Mutating a nanobody against ClpS

The target is the bacterial ATP-dependent Clp protease adapter protein ClpS.

Target sequence: MPDDTPTQRQEDDTEFESELPTVVAPKVALVFHDDPETPADFVLHLLERFCGQDETRAREIVRRLADKGQAVAGEFNQAVGRIKLGQVQEAARGKYPFRATLEPLD

Starting nanobody, numbered sequentially along the chain: DVQLQESGGGLVQAGGSLRLSCAASGSVTFGYISGWWRQAPGKEREFVARINFFGDTELADSVKGRFTISIDSAENTLALQMNRLKPEDTAVYYCFARSVDDYWGQGTQVTVSS

A model of the two together, with the target as the first chain:
């Protein structure tokens, strides 16, 4: 069967908001870390719901997470990154040992 | 071999109902994005219904109010309840599951006669 599944998300590539003026707010990477208990399907939902990733990008990120042990889930200014970190941690709280961190970009 | 298998297709009179079922096997689940697509002769495959992990559903305008999609996680099955069927619903119906990879069923024929 050919792959005619629609691609509908237009919210990818948040890394390139270059059409806005570059201002003082530092950029951070939200980094997801692999573990043996958190299901991949849950991580896919976190990426779409909180990190602005479309289905294609989310699947690429999950593959990288499994292959390398960690993957960048998104890049944000520091204030937004803190919000996103809190959101994904809260979604996993009490369910999975899922871990995410904020790392400086430079 | 077969990771998604549809059942429940067949011939039905207009106004009738059918329930399609899709069983997943192996490592395949309906844990991310799952749905039904259909293809009538000479037409492109078109979206019918989709459901995600949280139970949010989306239906094509042409089937809203008539079709209902659901997942039975305990049985690892996806269902499409089709009510008030019309001749234009005649098509091959395909089960679809997306996780890290995409999976399609072989398709089941639904034929609605007047």
């Amino acid at each position: 069967m050919p792959d005619d599944t629609p691609t509908q998300r237009q919210e990818d590539d948040t890394e390139f908001e270059s059409e806005l003026p570059t201002v003082v707010a530092p950029k951070v990477a939200l980094v997801f870390h692999d573990d043996p208990e958190t299901p991949a399907d849950f991580v896919l939902h976190l990426l779409e719901r909180f990190c602005g990733q479309d289905e294609t990008r989310a699947r690429e990120i999950v593959r990288r997470l499994a292959d390398k042990g960690q993957a960048v889930a998104g890049e944000f200014n520091q204030a937004v990154g803190r919000i996103k970190l809190g959101q994904v941690q809260e979604a996993a709280r009490g369910k999975y040992p899922f871990r995410a961190t904020l790392e400086p970009l430079d | 071999d077969v990771q998604l298998q549809e059942s429940g297709g067949g011939l039905v009179q207009a106004g009738g109902s059918l329930r399609l079922s899709c069983a997943a096997s192996g490592s395949v689940t309906f844990g991310y994005i799952s749905g039904w697509w259909r293809q009538a002769p000479g037409k492109e495959r078109e979206f019918v219904a989709r459901i995600n992990f949280f139970g949010d559903t989306e239906l094509a305008d042409s089937v809203k109010g008539r079709f209902t999609i659901s997942i039975d996680s305990a049985e690892n099955t996806l269902a499409l309840q089709m009510n008030r069927l019309k001749p234009e619903d005649t098509a091959v119906y395909y089960c679809f599951a997306r996780s890290v990879d995409d999976y399609w069923g072989q398709g089941t024929q639904v034929t609605v006669s007047s």

All structures and outcomes here are computed predictions about the binding interface, not measurements.

The first variant is Gly31→Asp + Tyr32→Leu, in the nanobody's CDR1 loop. The starting design, our current lead, has no reliable position on ClpS, so neither original residue has contacts we can trust. The pair is predicted to weaken binding. The variant's position is also uncertain, leaving no structural explanation, and both mutations are dropped.

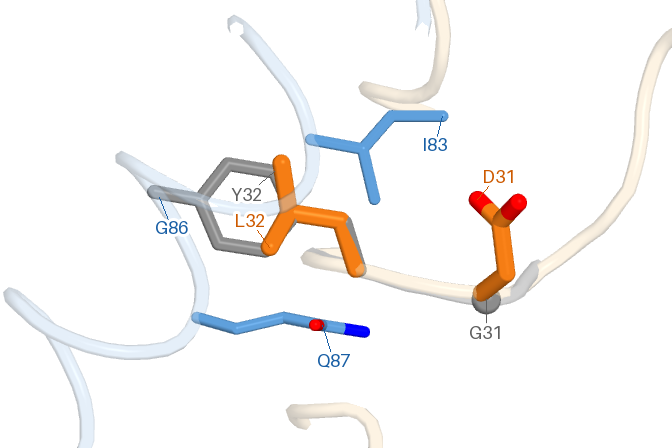
Gly31→Asp + Tyr32→Leu, with old side chains in gray, new ones in orange, and target Ile83, Gly86 and Gln87 in blue. The close-ups each come from a single predicted structure, whose polar contacts are dashed; the text follows the consensus of the predictions, so the two can differ.

Gly31→Tyr + Tyr32→Met changes the same positions, again with no dependable contacts to guide us. Relative to the current lead, predicted binding deteriorates. Moving the aromatic ring back by one residue still gives no clear binding mode, and the starting design stays.

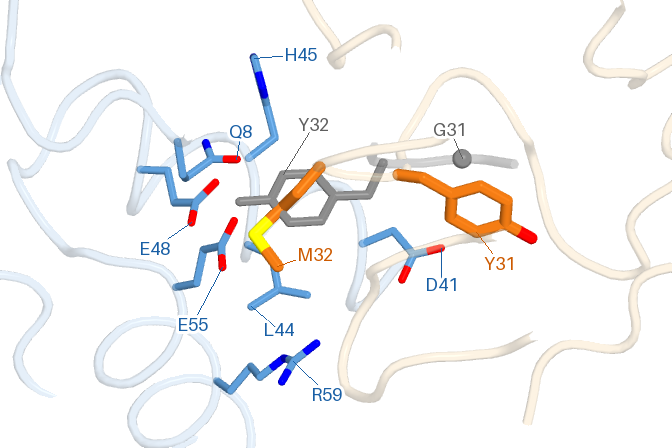
Gly31→Tyr + Tyr32→Met, with target Asp41, Leu44, His45, Glu48, Glu55 and Arg59.

Phe54→Val + Ser99→Asp shrinks a CDR2 side chain and adds an acid to CDR3, at positions without established contacts. The modelled effect is to reduce binding. This variant cannot be placed reliably either, so the cause is unclear and the pair is discarded.

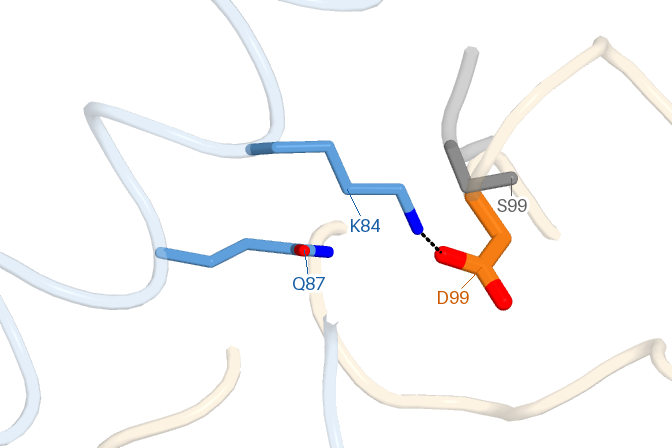
Ser99→Asp, with target Lys84 and Gln87.

Asn52→Arg replaces a short, neutral CDR2 residue, which has no known partner, with a long, positive one. The mutation is predicted to improve binding. The nanobody now adopts a well-defined position on a helical face of ClpS, where Arg52 forms salt bridges with target Glu48 and Glu55. Matching this acidic patch probably helps orient the loops. The variant becomes the current lead.

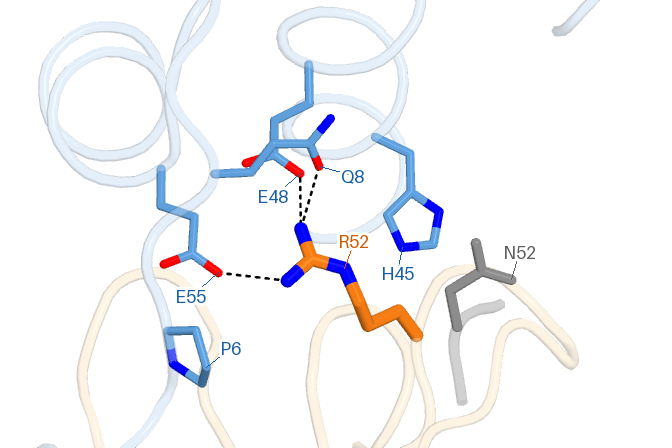
Asn52→Arg, with target His45, Glu48 and Glu55.

Gly31→Arg + Phe53→His alters CDR1 and CDR2. The Gly31 backbone hydrogen-bonds to target Asp41, while Phe53 rests against target His45 and Glu48. Compared with the current lead, computed binding deteriorates sharply. The defined binding mode disappears. Arginine may crowd a close backbone approach, or histidine may pack less well than phenylalanine, but the two effects cannot be separated. Neither mutation is kept.

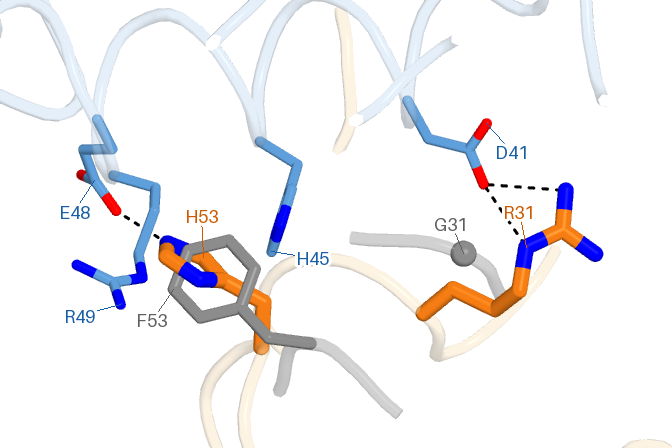
Gly31→Arg + Phe53→His, with target Asp41, His45, Glu48 and Arg49.

Thr29→Tyr + Phe53→Thr replaces a CDR1 threonine that hydrogen-bonds to target Asp41, along with the ring lying on target His45 and Glu48. The predicted effect is a large reduction in binding. The nanobody's placement becomes unreliable, perhaps because tyrosine is too long for the hydrogen bond or threonine too small to cover the helix. Both are discarded.

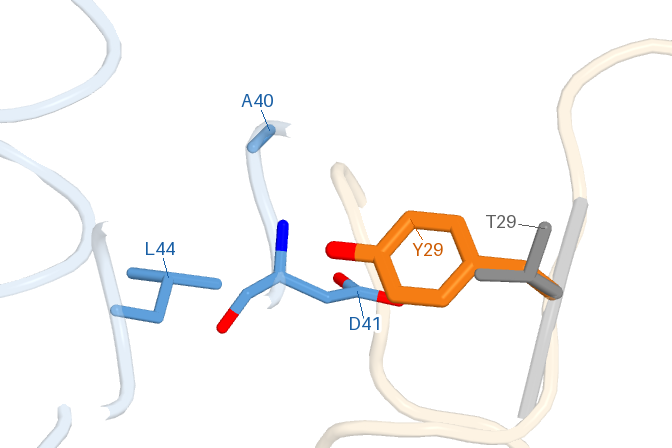
Thr29→Tyr, with target Ala40, Asp41 and Leu44.

Ser99→Ile makes a CDR3 position hydrophobic. The serine hydrogen-bonds to target Asp41 and has a backbone hydrogen bond to target Arg59. The mutation improves modelled binding and is carried forward. Ile99 keeps the backbone bond but gives up the bond to Asp41, and the nanobody also loses Gly31's hydrogen bond and Tyr32's packing with that aspartate. These losses do not explain the gain, although a branched side chain might steady the loop.

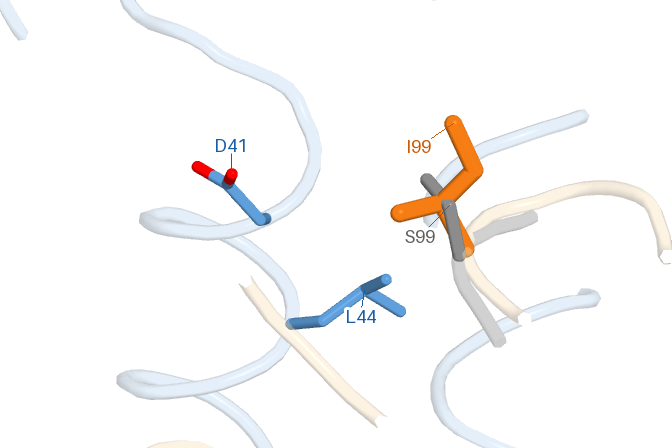
Ser99→Ile, with target Asp41 and Leu44.

Ile33→Asn puts a polar amide in CDR1, where isoleucine lies against target Glu55. Relative to the current lead, predicted binding falls steeply. No dependable binding mode remains, so isoleucine stays. A polar residue can look attractive beside glutamate, but nonpolar bulk probably matters more here, either for packing or for supporting the loop.

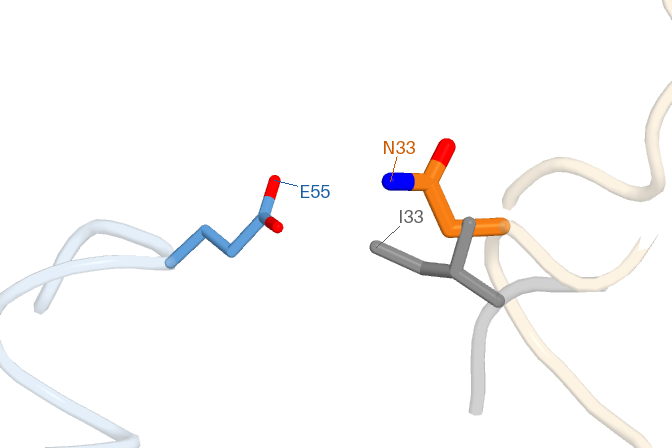
Ile33→Asn, with target Glu55.

Arg98→Glu reverses a CDR3 charge. The arginine forms a salt bridge with target Glu55, but also presses against the like-charged target Arg59. The computed effect is to reduce binding greatly. The nanobody no longer settles clearly on the site, and arginine is retained. Trading attraction to Glu55 for repulsion probably costs more than any pairing with Arg59 could repay.

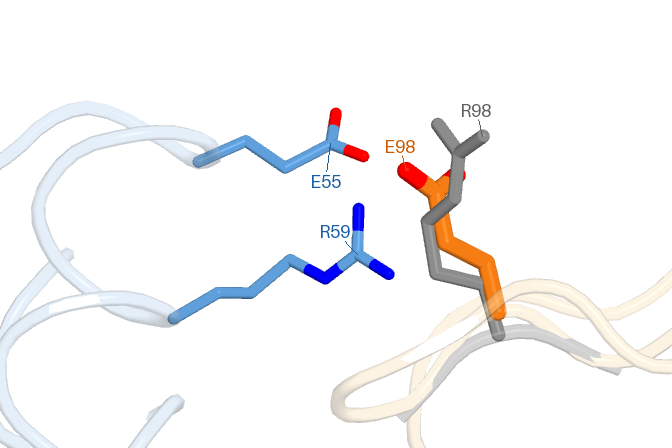
Arg98→Glu, with target Glu55 and Arg59.

Gly31→Ala adds a methyl group where the CDR1 glycine now only grazes target Asp41. The mutation is predicted to weaken binding. Alanine packs against Asp41, but the nanobody's Thr29 loses its hydrogen bond to that residue. Even a little bulk seems to displace a more useful polar contact, so glycine stays.

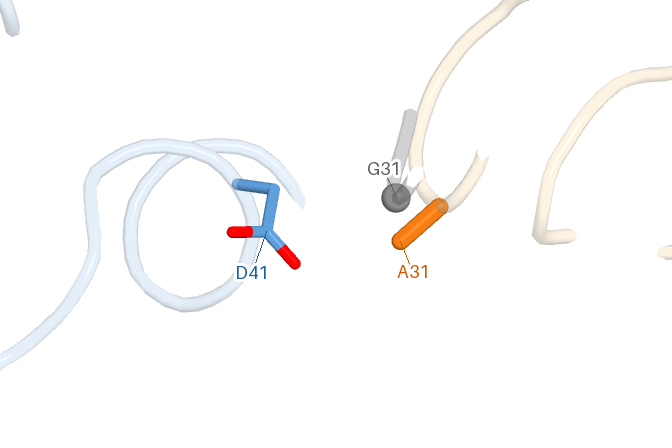
Gly31→Ala, with target Asp41.

Thr29→Ser + Phe53→Trp trims the residue that hydrogen-bonds to target Asp41 and enlarges the ring resting on target His45. Against the current lead, modelled binding improves. Ser29 preserves the hydrogen bond, and Trp53 spans both His45 and target Arg49. A broad indole suits the flat groups of histidine and arginine, a plausible source of the gain, though neither mutation is tested alone. Both are carried forward.

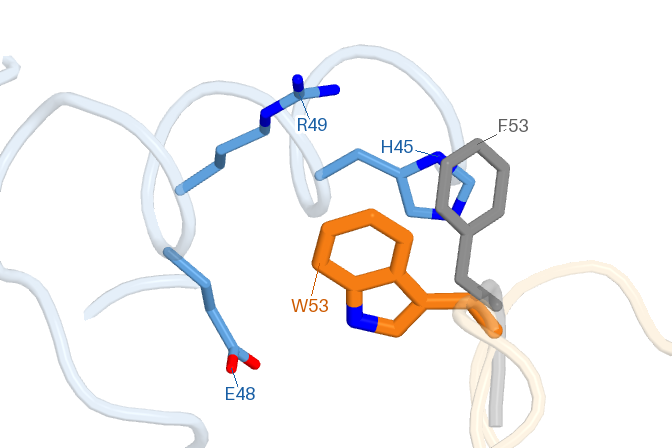
Phe53→Trp, with target His45, Glu48 and Arg49.

Asp102→Thr neutralizes the CDR3 residue that forms a salt bridge with target Arg59. The expected effect is much weaker binding. Threonine only brushes the arginine, suggesting that a hydroxyl cannot stand in for the negative charge. The current lead keeps its aspartate.

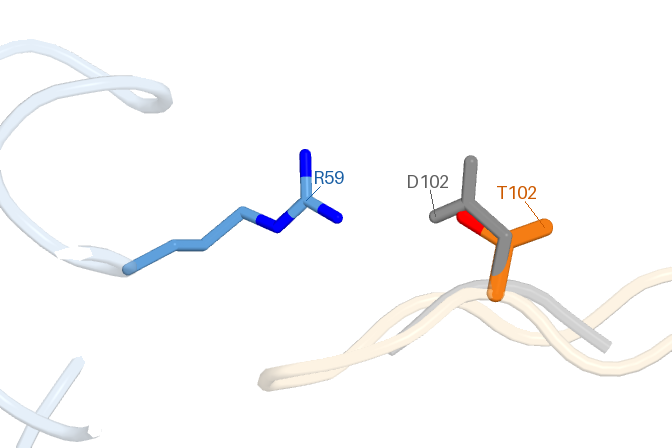
Asp102→Thr, with target Arg59.

Phe54→Asp swaps a CDR2 ring that has no persistent target contact for a small acid. The mutation improves predicted binding and joins the current lead. Asp54 has no persistent contact either. Elsewhere, the nanobody's Ile99 gains packing against target Asp41, while its Arg52 loses the salt bridge to target Glu55. The benefit may be indirect, and the contacts do not clearly account for it.

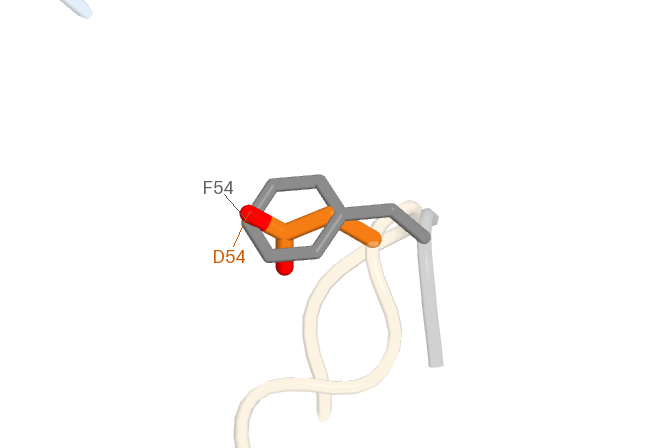
Phe54→Asp, with no target residue near enough to draw.

Tyr32→Val + Val100→Leu changes CDR1 and CDR3. Tyr32 nestles among target Leu44, Glu48, Glu55 and Arg59 and hydrogen-bonds to Glu48. Val100 lies against target Val62 and Arg63, with backbone hydrogen bonds to Arg59 and Arg63. Relative to the current lead, computed binding deteriorates severely. The variant has no trustworthy placement and is dropped. Valine probably cannot fill the tyrosine's space, though leucine may also disturb the CDR3 backbone.

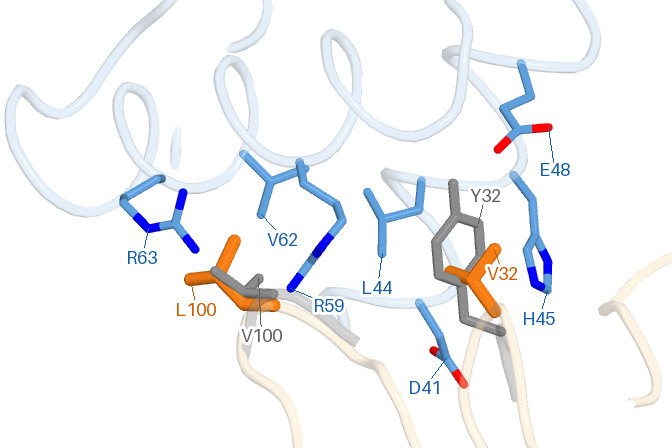
Tyr32→Val + Val100→Leu, with target Leu44, Glu48, Arg59, Val62 and Arg63.

Asp102→Ile puts a hydrophobic side chain in place of the CDR3 acid paired with target Arg59. The modelled effect is to reduce binding greatly. Ile102 finds no lasting contact, and the nanobody shifts. Its Ser29 loses the hydrogen bond to target Asp41, and target Glu55 loses both the packing from Tyr32 and the salt bridge from Arg98. Together with the threonine result, this suggests that the charge pair anchors the wider interface. Asp102 stays.

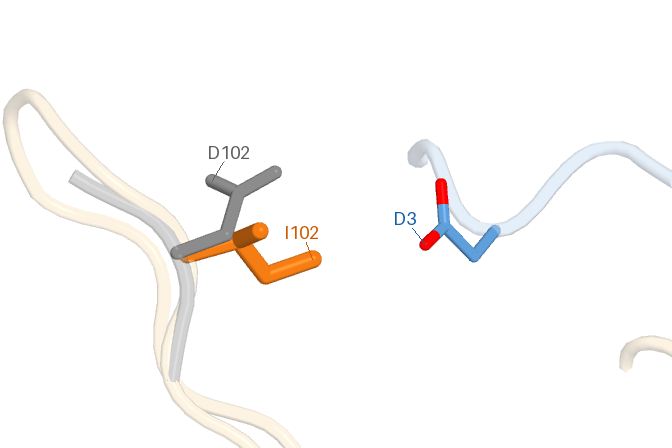
Asp102→Ile, with target Asp3.

Trp53→Lys exchanges the CDR2 ring covering target His45 and Arg49 for a flexible, positive chain. The mutation is predicted to weaken binding drastically. The binding mode becomes uncertain, and tryptophan is kept. Although target Glu48 is nearby, lysine offers no flat packing surface and may be repelled by Arg49.

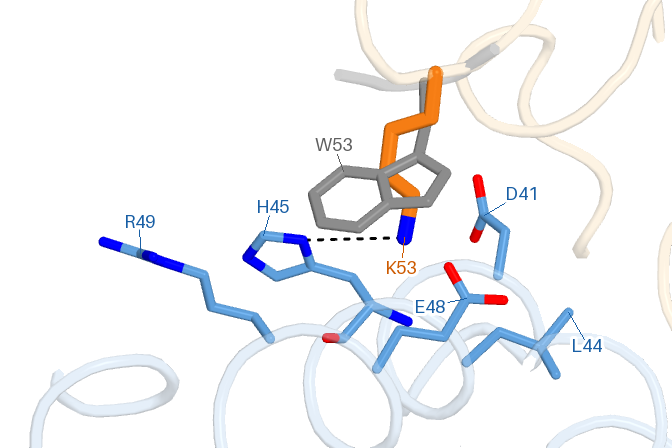
Trp53→Lys, with target His45, Glu48 and Arg49.

Tyr32→Phe removes the hydroxyl that bonds to target Glu48, while keeping the CDR1 ring that touches it and target Leu44, Glu55 and Arg59. Compared with the current lead, predicted binding is far poorer. The nanobody can no longer be placed with confidence, so tyrosine stays. Since only the hydroxyl differs, its hydrogen bond probably helps fix the ring in these highly charged surroundings.

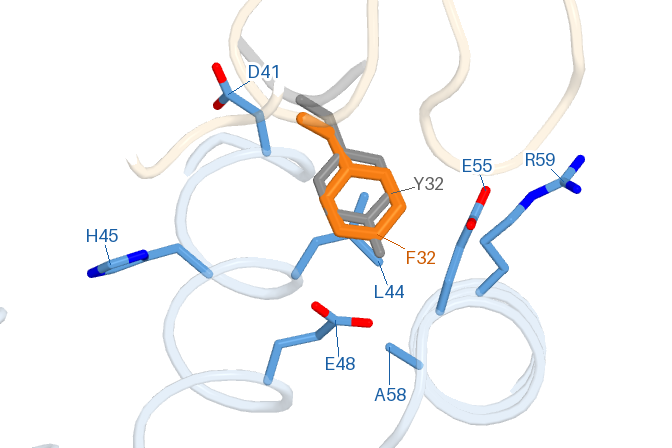
Tyr32→Phe, with target Leu44, Glu48, Glu55 and Arg59.

Trp53→Tyr puts a smaller, hydroxyl-bearing ring where tryptophan covers target His45 and Arg49. The computed effect is to reduce binding. Tyr53 keeps both contacts and adds packing and a hydrogen bond with target Glu48, but the nanobody's Ile99 loses its packing on target Asp41. The setback is milder than with lysine, suggesting that a ring helps and that the larger one better suits the overall fit. Tryptophan is retained.

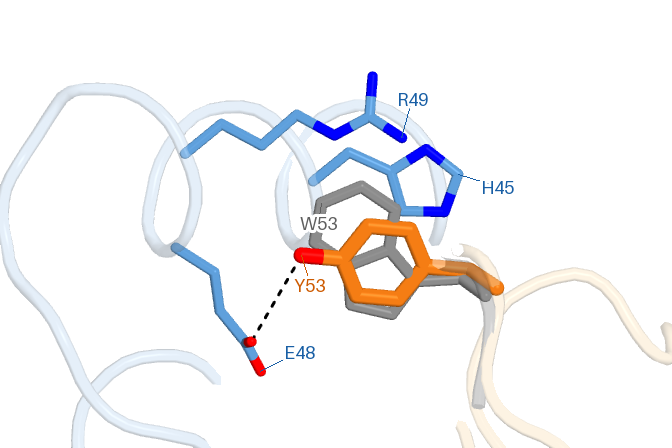
Trp53→Tyr, with target His45, Glu48 and Arg49.

The best design overall carries Thr29→Ser + Asn52→Arg + Phe53→Trp + Phe54→Asp + Ser99→Ile. It has a confidently modelled interface and is predicted to bind far better than the starting nanobody.

Final sequence: DVQLQESGGGLVQAGGSLRLSCAASGSVSFGYISGWWRQAPGKEREFVARIRWDGDTELADSVKGRFTISIDSAENTLALQMNRLKPEDTAVYYCFARIVDDYWGQGTQVTVSS

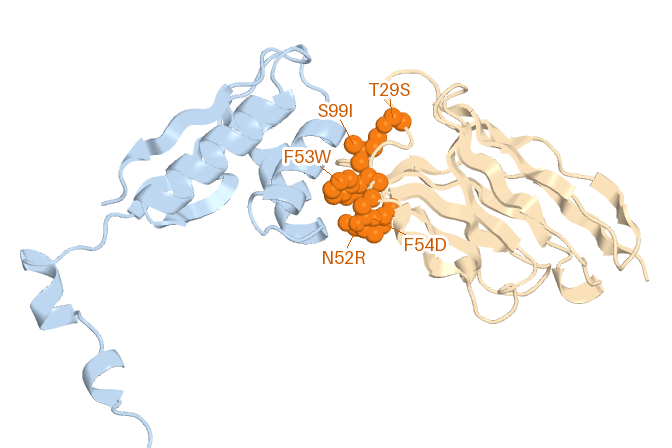
The final complex, with ClpS in pale blue, the nanobody in pale orange, and side chains that differ from the start as orange spheres.

On this helical face of ClpS, the predictions favor a binder that matches both signs of charge. Nanobody Arg52 pairs with target Glu48, Arg98 with target Glu55, and Asp102 with target Arg59. They also favor particular aromatics: tyrosine at position 32, with its hydroxyl bonded to target Glu48, and tryptophan at 53, spread over target His45 and Arg49.

Around these anchors, the preferred design uses branched hydrophobic side chains, with Ile33 against target Glu55, Ile99 against target Asp41, and Val100 against target Val62 and Arg63. Backbone hydrogen bonds tie CDR3 to target Arg59 and Arg63. CDR1 stays compact, with a small hydroxyl-bearing residue at 29 for target Asp41 and a glycine at 31 whose backbone bonds to target His45. Position 54 favors aspartate over phenylalanine despite making no lasting contact.

The predictions argue against adding bulk at binder position 31, removing the hydroxyl at 32, making 33 polar, replacing the large ring at 53, reversing the charge at 98 or neutralizing 102. They also favor judging each mutation across the whole interface, because a contact gained in one place can cost a contact elsewhere.